# Minibinder mutations against the THUMP domain of a probable tRNA sulfurtransferase

The target is the THUMP domain of a probable tRNA sulfurtransferase from *Acholeplasma laidlawii*.

Target sequence: DEVIKQLGYVSGIHSFSYIYKTTKDIESIAQLAKEVIQKEVKLPTTFKIETKRTDKNYPLKSLEISQKVASLVLPSFDGLKVEVRNPETVLDIELRSEGTYIYVGK

Starting binder sequence: MSLMAVAEDAIALLNATGHPDVELNDPNPSRVRRGNVATLTFVAVLTDRRGRRRLMFIVVIRRRRGGRARIRTHIAFAPDQ

Structure prediction before any mutation:
């Protein structure tokens, strides 16, 4: 990806990832989360899901979303271990009015 | 320096390196504070060298420890389709 090559020369930017979009239903979010882990995360890892919710009308709170998605993701991978304090991998979920975005952060 | 100012500096740096224009198009970015960590996420659009407009998140993270602060900027952008 030529954009990554160009961005890699920018001082002041600490890290890069791809971002992926899906709908706002939990099953779709979990399915995309599994795909993102498969593509972007080296196993084994400790991990945590961080959810930010900007759609204030969504019926679940950020922690509830994180917990539900984690419960659906964990059974698919032997190499994932939940770690809240100092995870090696953070899966970021941003739920917005137009859809849900997932990227791997640190 | 404010997290907004850090995001604006990141846009300026991206534009200065010869990338196509980066537009900040999320006037109400997401703001989250959890303990000693503050995160500000902006939605932007990057135009690549082929002229394709790609969604981009600018994520500015401030971590405070012992009276010191460290700020990191993470860029997340849509893959080439």
């Amino acid at each position: 990806d030529e954009v990554i090559k160009q961005l890699g020369y920018v001082s002041g930017i600490h890290s890069f990832s791809y971002i992926y979009k899906t709908t706002k239903d939990i099953e779709s979010i979990a399915q995309l989360a599994k795909e993102v882990i498969q593509k972007e995360v080296k196993l084994p890892t400790t991990f945590k899901i961080e959810t930010k919710r900007t759609d204030k009308n969504y019926p679940l709170k950020s922690l509830e979303i994180s917990q539900k998605v984690a419960s659906l993701v964990l059974p698919s991978f032997d190499g994932l271990k939940v770690e809240v304090r100092n995870p090696e991998t953070v899966l970021d979920i941003e739920l917005r009015s137009e859809g849900t975005y997932i990227y791997v952060g640190k | 320096m404010s997290l907004m100012a850090v995001a604006e500096d990141a846009i300026a740096l991206l534009n200065a390196t010869g990338h196509p224009d980066v537009e900040l198009n999320d006037p109400n970015p997401s703001r989250v504070r959890r303990g000693n960590v503050a995160t500000l996420t902006f939605v932007a659009v990057l135009t690549d060298r082929r002229g394709r407009r790609r969604l981009m998140f600018i994520v500015v993270i401030r971590r405070r420890r012992g009276g010191r602060a460290r700020i990191r900027t993470h860029i997340a952008f849509a893959p080439d389709q």

All structures here are computed models, and all binding outcomes are predictions rather than measurements.

## 1. I71T, I75V and F77L

In the binder's fifth strand, I71 has no stable partner, I75 rests on target I13 and F16, and F77 on target V3, I4, L7 and Y18. In the prediction, I71T, I75V and F77L together seem to enhance affinity, and this mutant becomes the parent sequence.

T71 grazes target H14, V75 keeps its partners, and L77 gives up target L7 and Y18. Backbone pairing with the target strand survives, suggesting that smaller side chains suffice, but no single mutation can be credited.

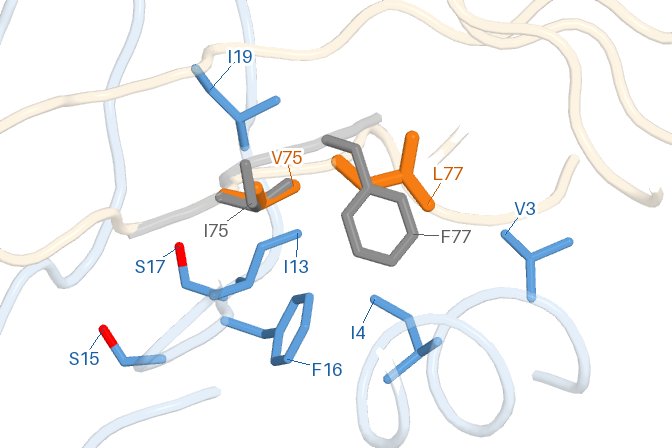
F77L and I75V near target V3, I4, I13 and F16, with old side chains gray, new ones orange and target residues blue. Dashes in these pictures mark polar contacts in a single prediction; only those that persist from model to model count as bonds in the text.

## 2. S30D, F57Y and P79L

Binder S30 skims target K52, T54, E94 and R96; F57 contacts target I19, E94, Y101 and Y103; P79 meets target Y18 and Y20. When you put S30D, F57Y and P79L into the binder, predicted affinity falls sharply.

D30 meets target K52, Y57 hydrogen-bonds to target E94 but leaves Y101, and L79 loses target Y20. Binder D26 also loses its salt bridge to target R96, which may contribute.

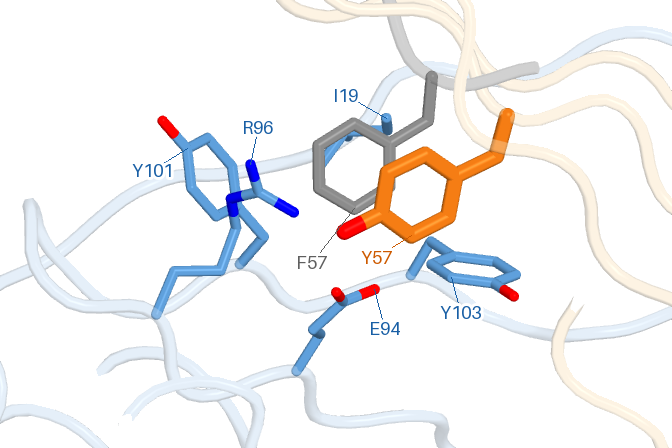
F57Y among target I19, E94, Y101 and Y103.

## 3. T41Y

Binder T41, in the third strand, lies against target E94. The T41Y variant is predicted to bind much worse.

The tyrosine meets target K52 instead, and binder R34 loses its bonds to target E50 and T51. The ring probably crowds this polar patch.

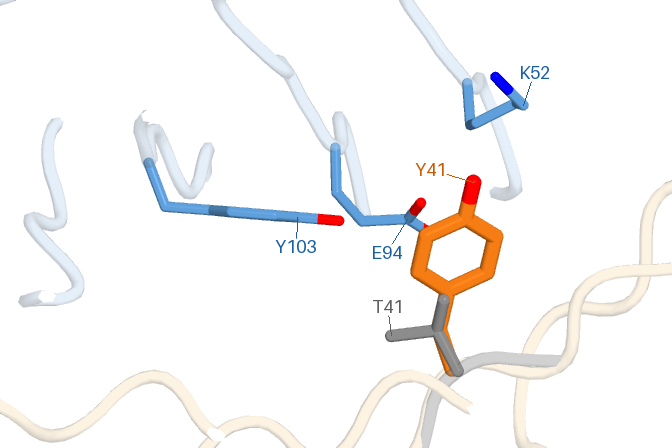
T41Y with target K52, E94 and Y103.

## 4. F57L

Binder F57, in the fourth strand, touches target I19, E94, Y101 and Y103. In terms of predicted binding, F57L makes the binder slightly inferior to the parent sequence.

Leucine keeps the hydrophobic partners but no longer reaches target E94, which may explain the small cost.

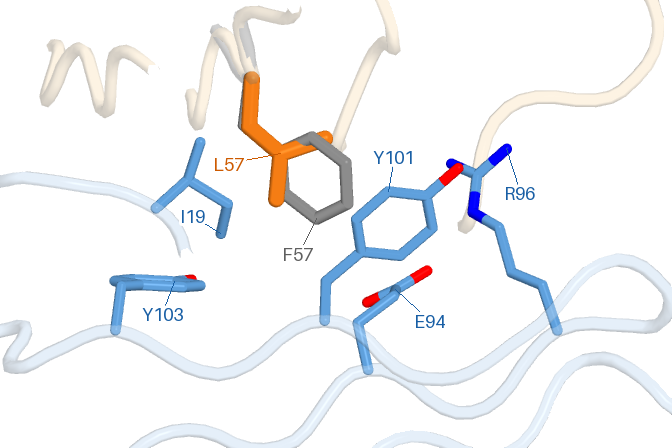
F57L beside target I19, E94, Y101 and Y103.

## 5. R34K

From the second strand, binder R34 forms a salt bridge with target E50 and a hydrogen bond to the target backbone at T51. If the binder undergoes R34K, its complex is expected to form about as readily.

Lysine makes both bonds, so either cation appears adequate. The parent sequence keeps arginine.

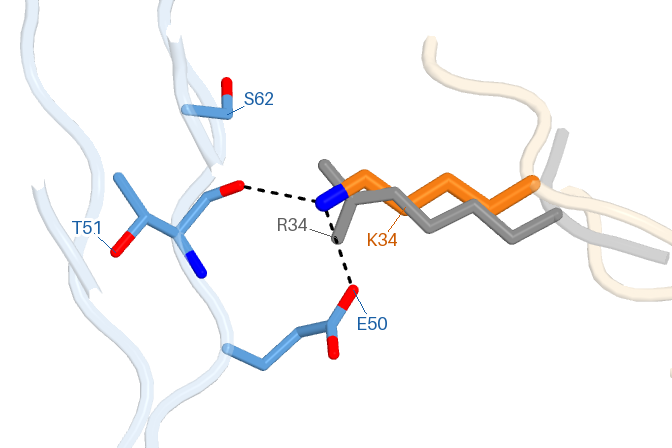
R34K with target E50, T51 and S62.

## 6. S30D

Binder S30, also in the second strand, only brushes target K52, T54, E94 and R96. Versus the parent sequence, S30D alone is predicted to bind far worse.

The model cannot place this mutant reliably, so its contacts are unknown. Repulsion from target E94 is one possibility, and S30D could account for much of the loss in mutant 2.

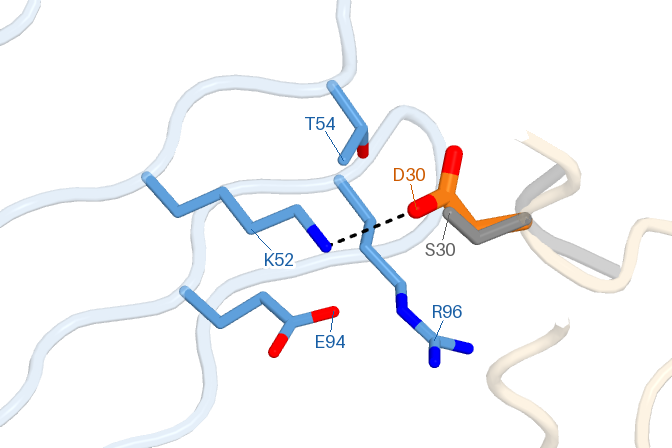
S30D near target K52, T54, E94 and R96, with the old binder superimposed on the new pose.

## 7. A78Y

Binder A78, just beyond the fifth strand, lightly touches target Y18 and I19. A78Y seems to diminish computed affinity.

The ring settles on target I19, while binder L14 loses target L7 and V10. Accommodating the bulk may shift the binder's helix.

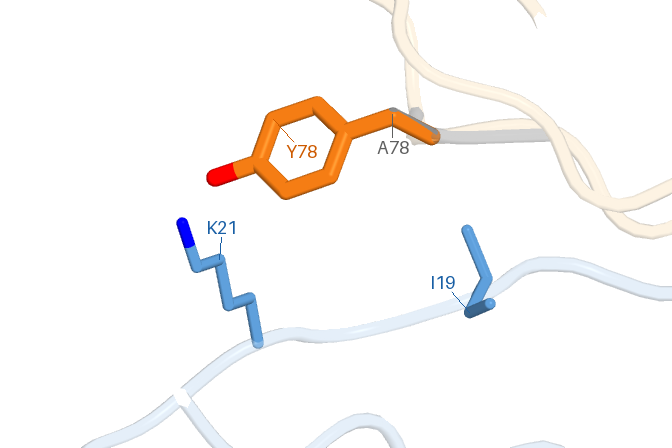
A78Y beside target I19 and K21.

## 8. A76Y

Binder A76, within the fifth strand, faces target I19 and Y103. When you put A76Y into the binder, predicted affinity holds.

Tyrosine adds target S17, Y18 and K106, hydrogen-bonding to the backbone of the last. Losses elsewhere, at target L7, T51 and K52, may cancel these gains. Alanine stays.

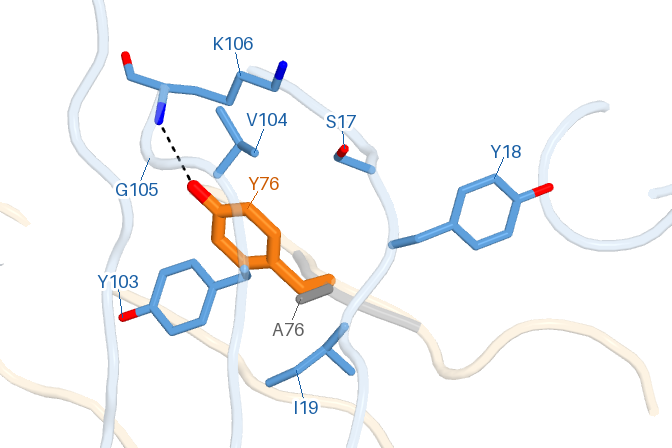
A76Y among target S17, Y18, I19, Y103 and K106.

## 9. L14M

L14, on the binder's helix, leans on target L7 and V10. The L14M variant is predicted to bind better and becomes the parent sequence.

Methionine retains both and also reaches target I13. Its longer, flexible chain probably fits this hydrophobic patch more fully.

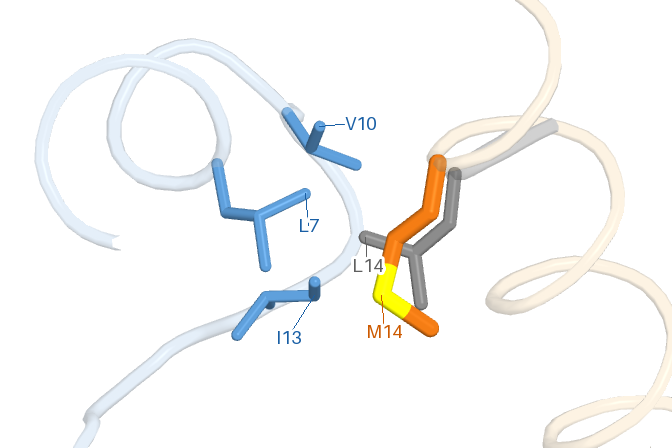
L14M with target L7, V10 and I13.

## 10. H19N

Binder H19, in the loop after the helix, has only marginal contact with target Q6. In terms of modelled binding, H19N leaves the binder on par with the parent sequence.

Asparagine lies against target Q6 and L7 and hydrogen-bonds to the backbone of Q6, perhaps merely replacing a bond to water. It is not carried forward.

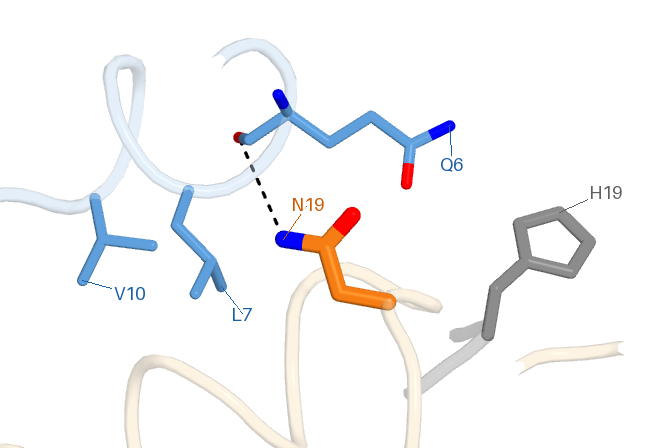
H19N near target Q6, L7 and V10.

## 11. V59W

Binder V59, in the fourth strand, sits against target Y103. If the binder undergoes V59W, its complex is expected to form far less readily.

Tryptophan finds no additional partner, while binder M14 loses target I13 and binder R34 its salt bridge to target E50. The indole is probably too large, displacing the binder.

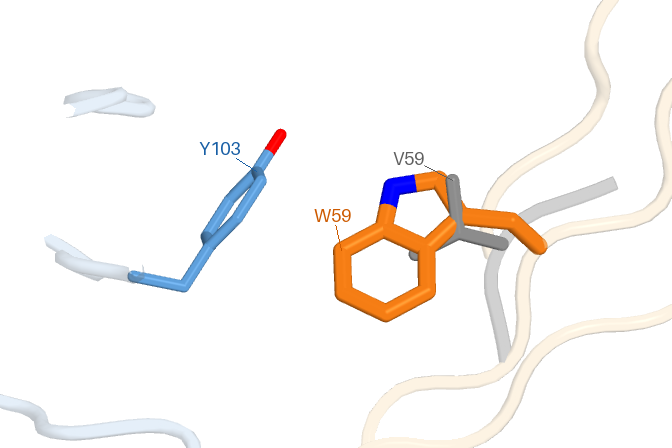
V59W beside target Y103.

## 12. F57L with M14 present

Binder F57 still contacts target I19, E94, Y101 and Y103. Versus the current parent sequence, F57L is predicted to bind about equally well.

Leucine again keeps all but target E94, suggesting that hydrophobic packing matters more here than aromaticity. Phenylalanine stays.

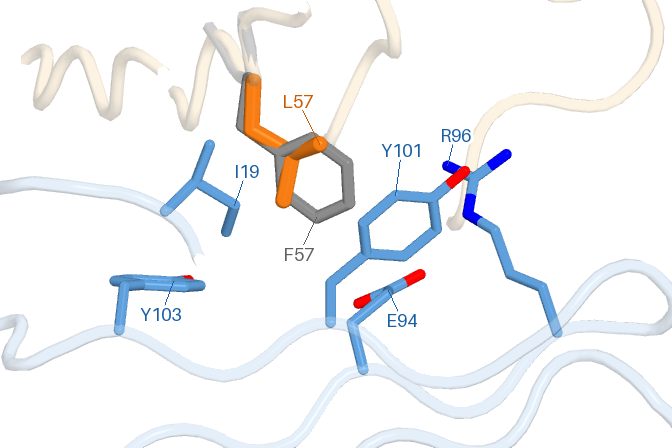
F57L with target I19, E94, Y101 and Y103.

## 13. L13Q, L55V and F57L

On the binder's helix, L13 touches target V10; in the fourth strand, L55 touches target Y101, and F57 its usual partners. Together, L13Q, L55V and F57L seem to leave predicted affinity intact.

Q13 keeps target V10 and hydrogen-bonds to target S11 and the G12 backbone, V55 keeps target Y101, and L57 drops target E94. Gains and losses may balance. None of these mutations is retained.

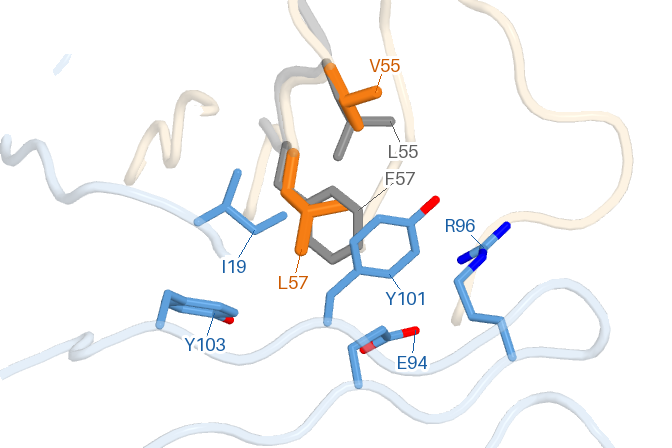
F57L and L55V near target I19, E94, Y101 and Y103.

## 14. R72H

Binder R72, in the fifth strand, lies along target H14. When you put R72H into the binder, computed affinity holds.

Histidine keeps that contact and hydrogen-bonds to target S15, so arginine's charge appears dispensable. The parent sequence is unchanged.

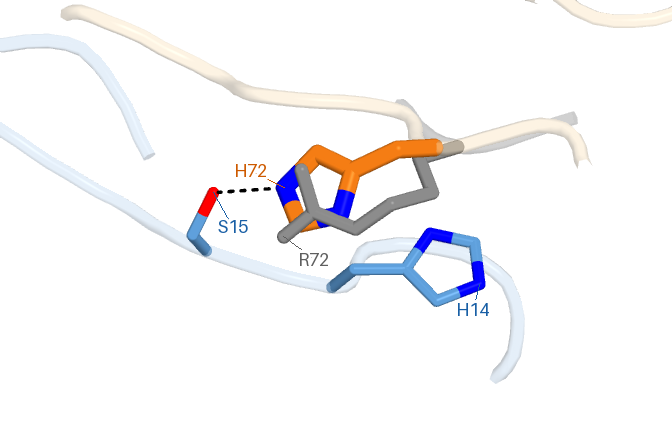
R72H with target H14 and S15.

## 15. H74T

Binder H74, midway along the fifth strand, hydrogen-bonds to target S15 and S17 and nestles against target F16 and Y103. The H74T variant is predicted to bind far worse.

Threonine touches only target H14, and neighbouring binder T73 loses a hydrogen bond to that residue. The short side chain apparently cannot replace the imidazole's combination of packing and polar bonding.

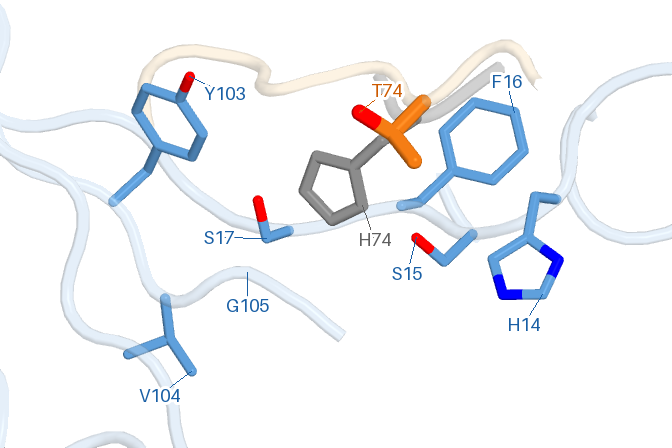
H74T among target H14, S15, F16, S17 and Y103.

## 16. T41K, F57Y and A76R

Binder T41 contacts target E94, while binder F57 and A76 share target I19 and Y103. In terms of predicted binding, T41K, F57Y and A76R make the binder far inferior to the parent sequence.

K41 leaves target E94 and scarcely reaches Y103. Y57 hydrogen-bonds to target E94, and R76 to target S17 and the backbone at Y18 and V104. Binder R34 loses its salt bridge, as with T41Y, so a long side chain at 41 may be responsible, though the mutations cannot be separated.

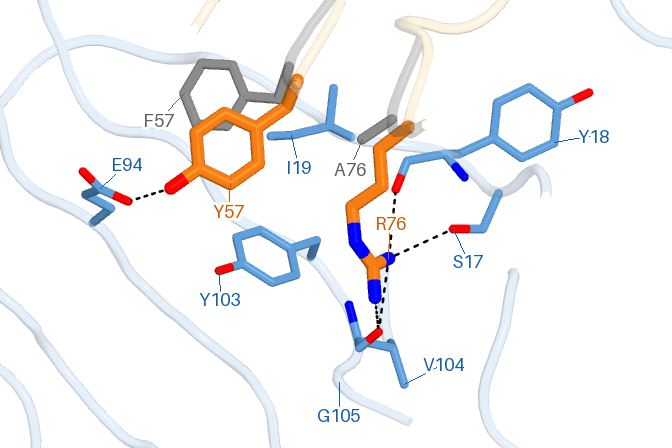
A76R and F57Y near target S17, Y18, E94, Y103 and V104.

## 17. P20F

Binder P20, in the loop after the helix, hardly reaches target Q6 and L7. If the binder undergoes P20F, its complex is expected to form more readily, and this mutant becomes the parent sequence.

Phenylalanine rests against both residues, and binder H19 gains a hydrogen bond to target Q6. The ring probably covers surface on the target helix that proline leaves exposed.

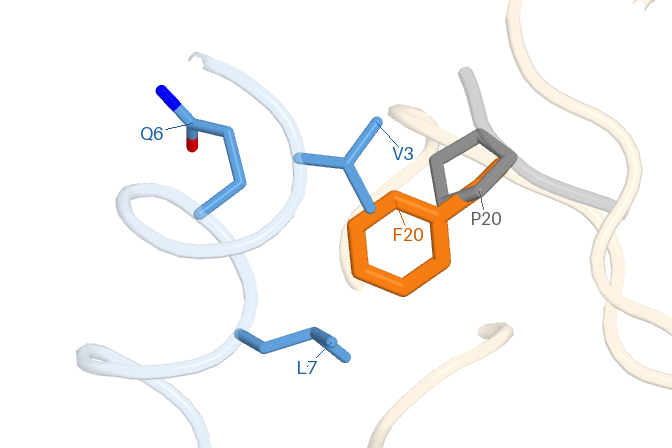
P20F with target V3, Q6 and L7.

## 18. F57L with M14 and F20 present

Binder F57 again sits among target I19, E94, Y101 and Y103. Versus the parent sequence, F57L is predicted to bind about equally well.

Leucine gives up target E94, but binder S30 hydrogen-bonds to it, possibly compensating. Phenylalanine stays.

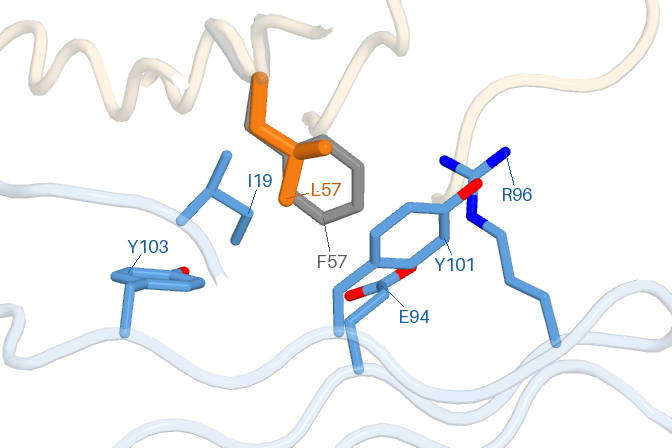
F57L among target I19, E94, Y101 and Y103.

## What the target wants from a binder

The best design carries L14M, P20F, I71T, I75V and F77L. It is predicted to bind far better than the start, with a confidently modelled interface.

Final sequence: MSLMAVAEDAIALMNATGHFDVELNDPNPSRVRRGNVATLTFVAVLTDRRGRRRLMFIVVIRRRRGGRARTRTHVALAPDQ

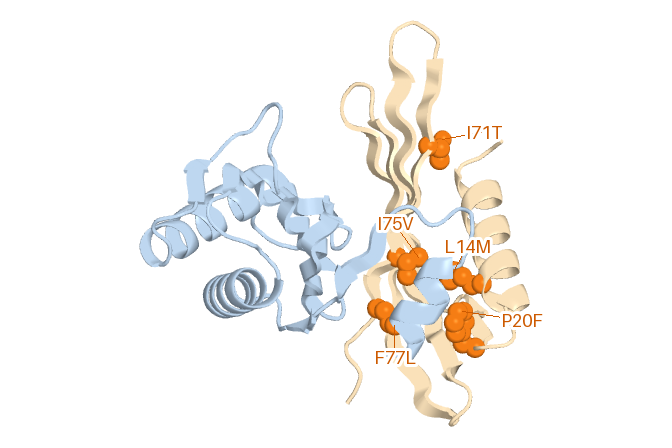
The final complex, with the target pale blue, the binder pale orange and side chains that differ from the start as orange spheres.

The predictions favor a binder strand whose backbone pairs, at 73, 75 and 77, with target H14 through I19. Along it they favor histidine at 74 and accept modest aliphatic side chains at 75 and 77. Extra hydrophobic reach pays at binder 14 and 20, where methionine and phenylalanine together cover target Q6, L7, V10 and I13.

Binder 57 accepts phenylalanine or, at little or no cost, leucine. Either arginine or lysine at 34 pairs with target E50. Added hydrogen bonds from binder 19, 72 or 76 bring no clear gain.

The predictions also favor keeping binder 30, 41, 59 and 78 small and uncharged. They argue against aspartate at 30, bulky aromatics at 41, 59 and 78, and threonine at 74.